The target, a thermonuclease family protein from an unclassified Alcaligenaceae bacterium: MRQLLPALLFVSAFWLLSAPAHAQKQLQCTINSVHDGDSMRVLCPGERGTLRVRMQQIDAPELEQAHGLRSRDYLRKLCRTGSTALIITSGSDQYGRMLGDVYCDGKSVNEEMVASGSAWVYNRYVKDRSLYRLQDQAKADRNGLWARRNPQAPWQWRYEQNNRN

The starting binder, a 63-residue miniprotein: MTLDEIAKMTAEQLREYIRQYREEYRYPDDEGDDNPGWIPNYEIVDANPVYRAALERLDELLE

The binder's fourth helix lies along target residues L63 to D73, which offer leucines for packing and charged partners for salt bridges. Its second helix meets target E64, its third meets H35, R72 and R76, and an acidic loop faces R41 and R52. Nothing here has been made or tested: all structures and binding effects are computed. Mutations always refer to the binder, and the parent sequence is the best design so far.

## R52H+L55Y

Does R52H+L55Y bind more tightly than the starting sequence? No, far less tightly, by prediction. In the fourth helix, R52 pairs with target D73 and rests on L69, while L55 packs against target L63 and L69. The variant has no reliable pose. Histidine may be too short or tyrosine too bulky.

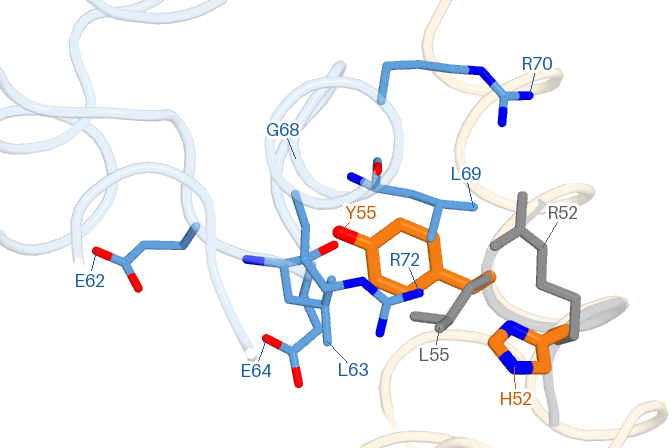
R52H+L55Y laid onto the earlier pose near target L63, L69 and R72, with old side chains gray, new ones orange and target residues blue. Throughout, dashed lines are the polar contacts of just the one model drawn; the text follows the consensus of the predictions, so the two can differ.

## G37A+E63D

Does G37A+E63D favour or disfavour binding? It is predicted to favour it, and becomes the parent sequence. Both are loop positions: 37 has no steady contact before or after, and either acid at 63 only grazes target R148 and R149. These contacts do not explain the gain.

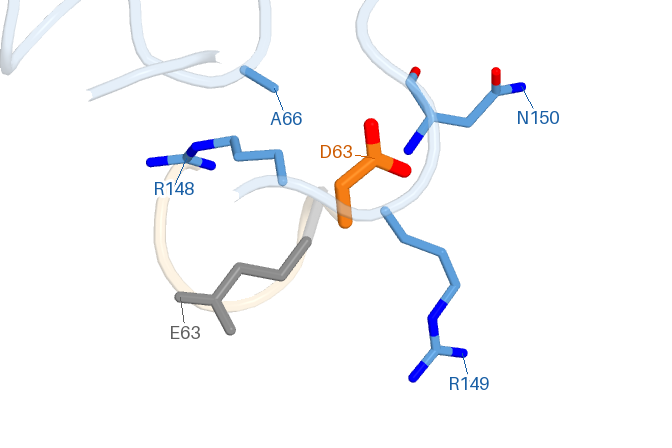
E63D beside target R148 and R149.

## R22Q+R52K

Does R22Q+R52K tend to improve or spoil binding? It is expected to spoil it badly. In the second helix, glutamine gives up R22's salt bridge to target E64. Lysine keeps R52's charge but holds neither target D73 nor L69. Either loss could be responsible.

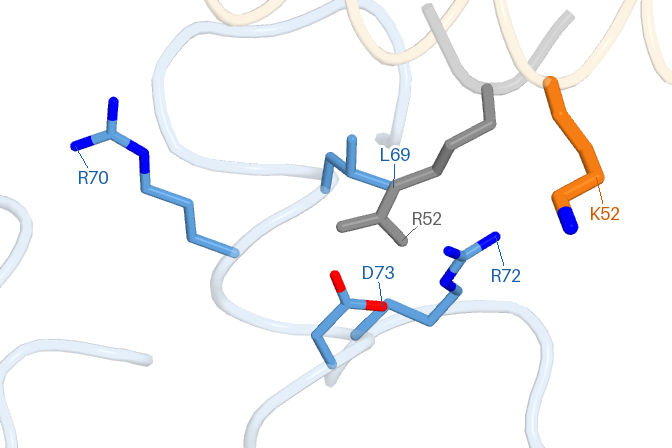
R52K near target L69 and D73.

## Y42W+D59N

With Y42W+D59N, would the complex be more or less stable? Much less stable, as modelled. Tryptophan in the third helix packs on target H35, as tyrosine does. Neutral asparagine in the fourth loses D59's salt bridges to target R70 and R148, instead hydrogen-bonding to the backbone of L63 and L69, and the pose shifts. The lost charge is a plausible cause, though it is not isolated.

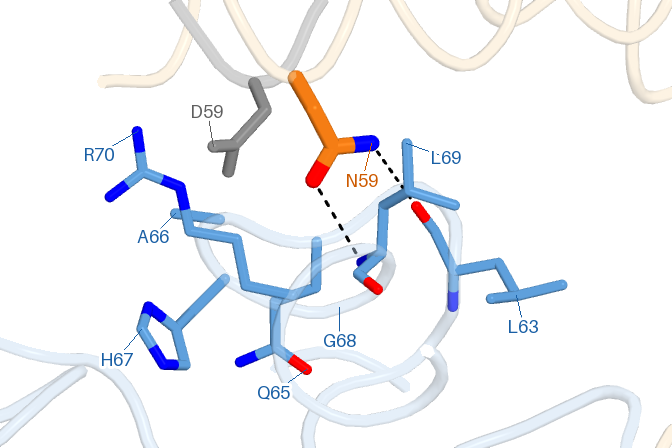
D59N among target L63, H67, L69 and R70.

## R52K+L55F

Is R52K+L55F a better, worse or equivalent binder? A far worse one, by prediction. No dependable pose replaces the parent's contacts with target L63, L69 and D73. Lysine lacks arginine's broad hydrogen-bonding tip, and a rigid ring may fit poorly against the leucines, but the effects cannot be separated.

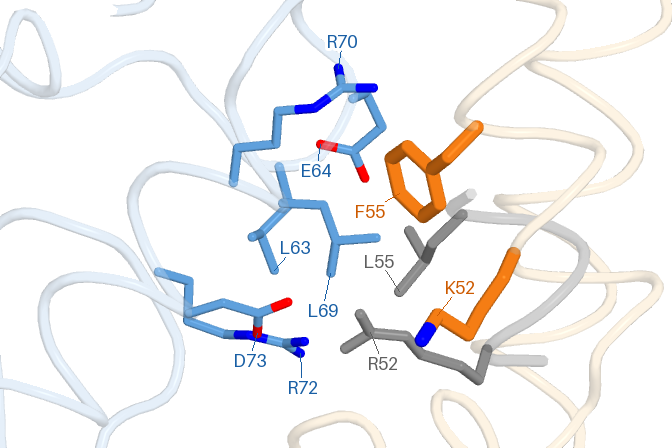
R52K+L55F near target L63, L69 and D73.

## D33E

Does D33E bind more tightly than the parent sequence? No, predicted binding is much weaker. Loop residue D33 pairs with target R52 in the starting design but has no steady partner in the parent, and neither does glutamate. The contacts leave this drop unexplained.

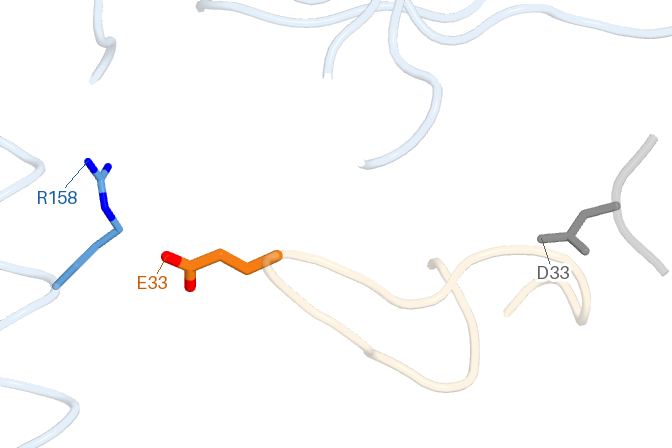
D33E near target R158, with the old binder laid onto the new pose.

## L62E

Is L62E favourable for binding? It is computed to be strongly unfavourable. L62 ends the fourth helix, packed against target Q65 and A66, and glutamate leaves no trustworthy pose. A charge probably suits this small packing surface poorly.

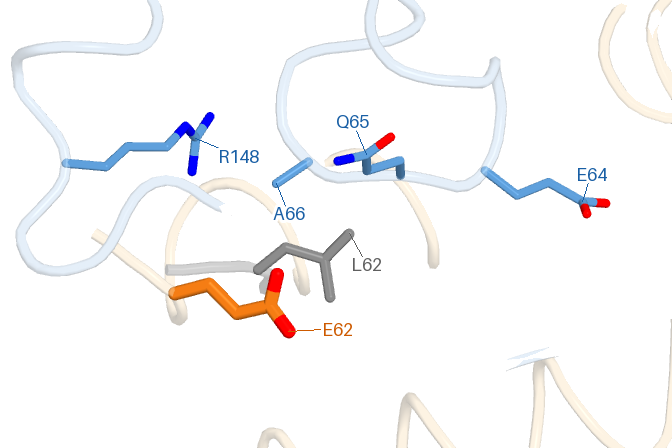
L62E beside target Q65 and A66.

## E31N

Would E31N improve or spoil binding? It is predicted to improve it, and joins the parent sequence. The loop trades E31's salt bridge to target R41 for a light brush with G49 and T50. Meanwhile, binder D30 gains a backbone-to-backbone hydrogen bond with target T50, and binder R15 packs on target E64. The shorter, neutral side chain may let the loop settle better.

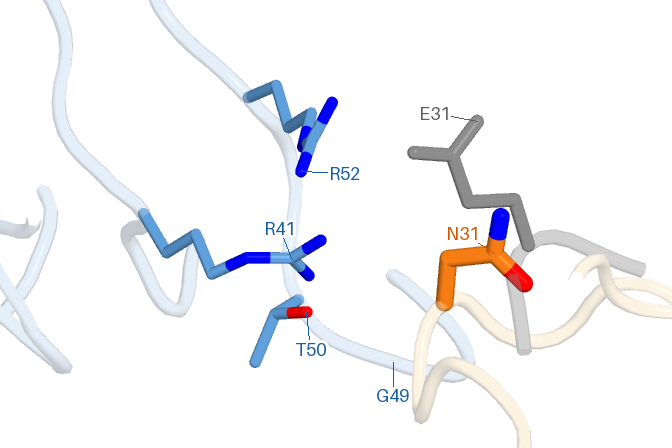
E31N near target R41, G49 and T50.

## R15I

Would R15I make the complex more or less stable? Less stable, according to the prediction. Isoleucine in the second helix still packs on target E64 but cannot replace arginine's hydrogen bond to its backbone. That bond, and others lost elsewhere, apparently outweigh removing a positive charge near target R164.

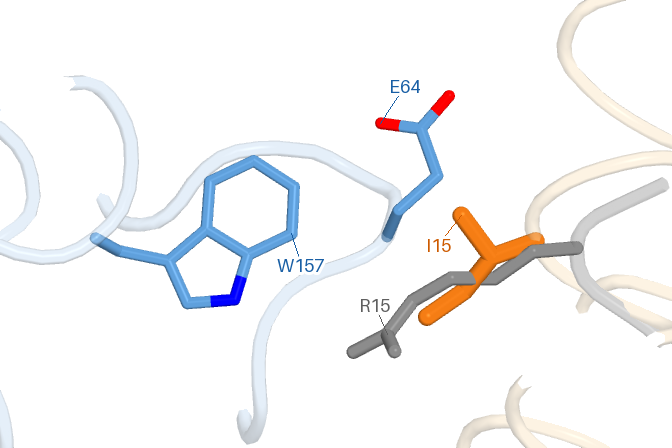
R15I near target E64 and W157.

## E56L+L62K

How does E56L+L62K rate as a binder? Far worse, as computed. In the parent's fourth helix, E56 rests on target L69, and L62 on Q65 and A66. The variant finds no convincing pose. As with L62E, a charge at 62 may be the problem, though E56L could contribute.

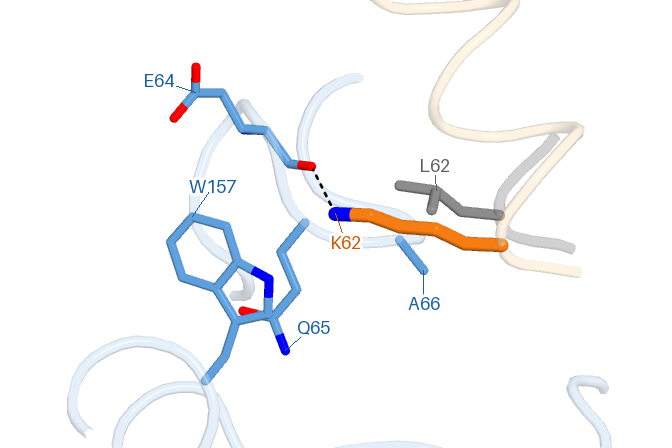
L62K near target Q65 and A66.

## D34P

Does D34P tighten binding? No, it is predicted to loosen it. Loop residue D34 forms a salt bridge with target R48, whereas proline makes no lasting contact. Losing the charge, restricting the backbone, or both could account for this.

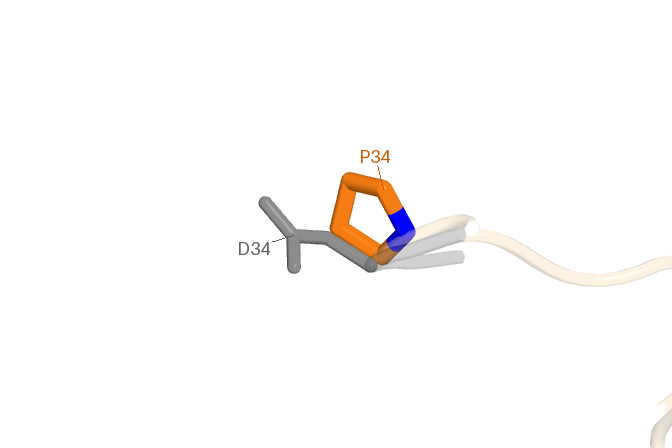
D34P with the old binder laid onto the new pose and no target residue close enough to draw.

## R15I+P28I

Does R15I+P28I favour or disfavour binding? It disfavours it, in the model. I15 again keeps the packing on target E64 without the hydrogen bond, and the pose shifts. Position 28, in the first strand, has no steady contact either way. R15I also falls short alone, and P28I does not rescue it.

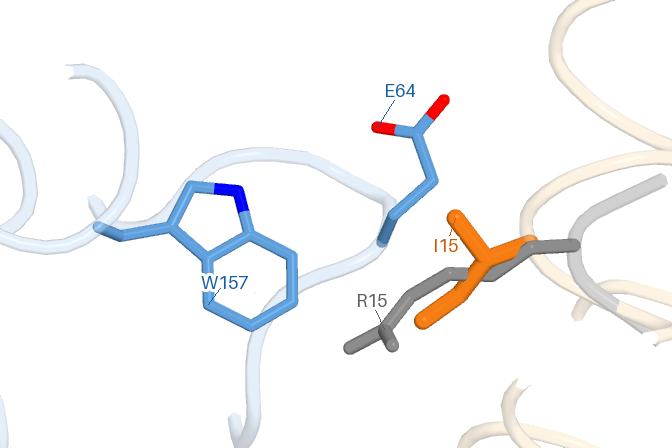
R15I beside target E64 and W157.

## E43L

Does E43L tend to help or spoil binding? It is expected to spoil it severely. Neither side chain at this third-helix position holds the target, yet the pose shifts, and binder D30 and R52 lose target T50 and L69, respectively. The effect seems indirect, perhaps through the binder's shape or charge.

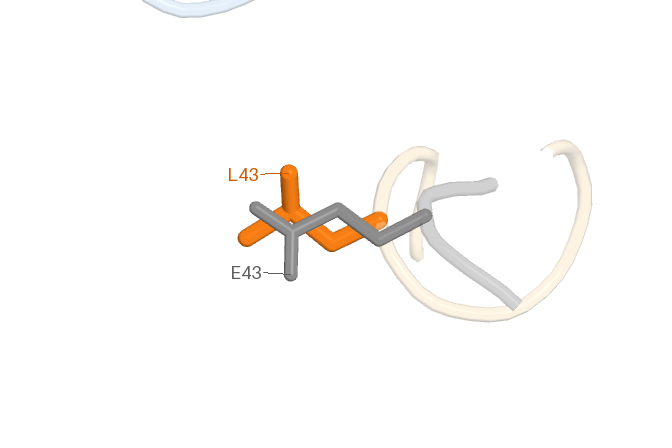
E43L with no target residue close enough to draw.

## I39L+E43L

With I39L+E43L, is the complex more or less stable? Modelled stability falls sharply. In the second strand, I39 grazes target R41, and leucine grazes R41 and R52. L43 again makes no steady contact, and the pose shifts. E43L is damaging alone, so this says little about I39L.

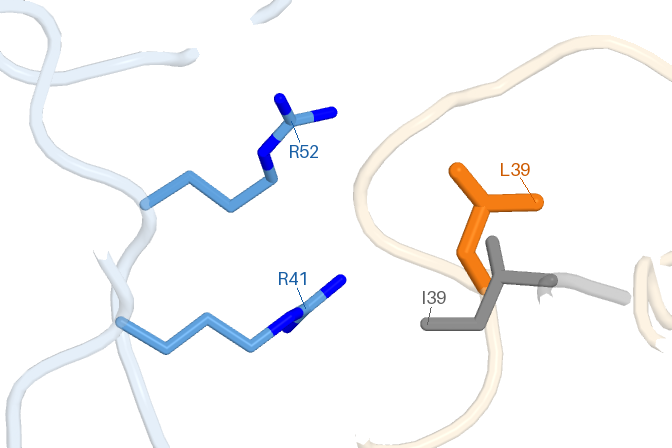
I39L near target R41 and R52.

## I39L

Is I39L alone better, worse or equivalent? It is a much worse binder, by prediction. Leucine still only skims target R41 and R52, but binder D30's backbone bond to target T50 disappears. Isoleucine branches nearer the backbone, which suits strands and may help position the preceding loop.

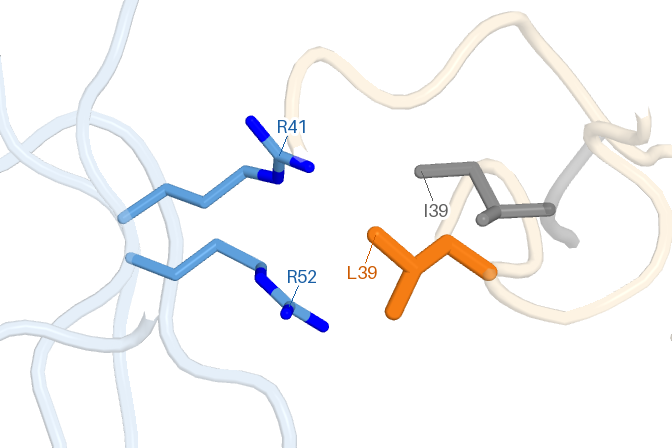
I39L on its own beside target R41 and R52.

## W38S+I39L

Does W38S+I39L bind more tightly than the parent sequence? No, it is expected to bind far less tightly. Neither second-strand position makes steady contact in the variant. Binder R22 and D29 lose their salt bridges to target E64 and R41, and the T50 bond goes too. I39L already does harm alone, leaving serine's share uncertain.

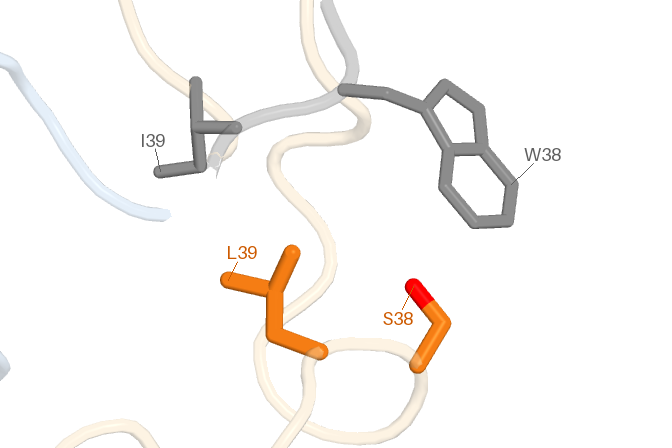
W38S+I39L with the old binder laid onto the new pose and no target residue close enough to draw.

## What the predictions favor

The best design carries E31N+G37A+E63D and is predicted to bind far better than the start, with a confidently modelled interface.

Its sequence: MTLDEIAKMTAEQLREYIRQYREEYRYPDDNGDDNPAWIPNYEIVDANPVYRAALERLDELLD

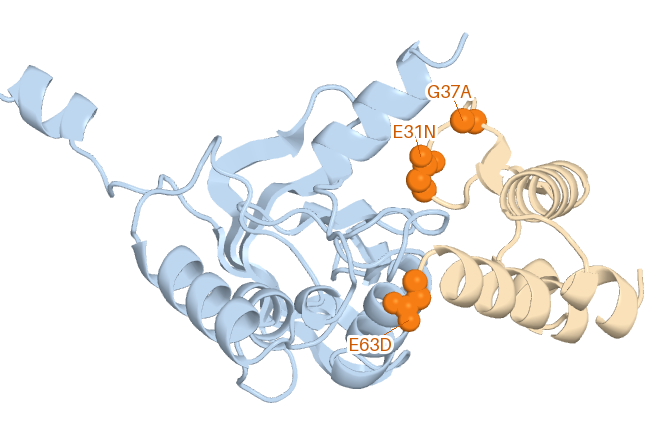
The final complex, with the target pale blue, the binder pale orange and the changed side chains as orange spheres.

The predictions favor keeping the fourth helix intact: leucines at 55 and 62 against the target's L63 to L69 stretch, arginine at 52 reaching target D73, and aspartate at 59 between target R70 and R148. Of these, only position 62 is tested alone.

Around target E64, they favor arginine at 15 for its backbone hydrogen bond, alongside binder I18, L58 and the salt-bridging R22. The third helix offers Y42 to target H35 and D46 to target R72 and R76. The loop does best with acids at 29 and 34 for target R41 and R48, and a neutral asparagine at 31.

They discourage a charge at 62, proline at 34 and, more tentatively, aromatic rings at 55. Binder D33, I39 and E43 are also best kept: despite little direct contact, replacing any one sharply weakens predicted binding.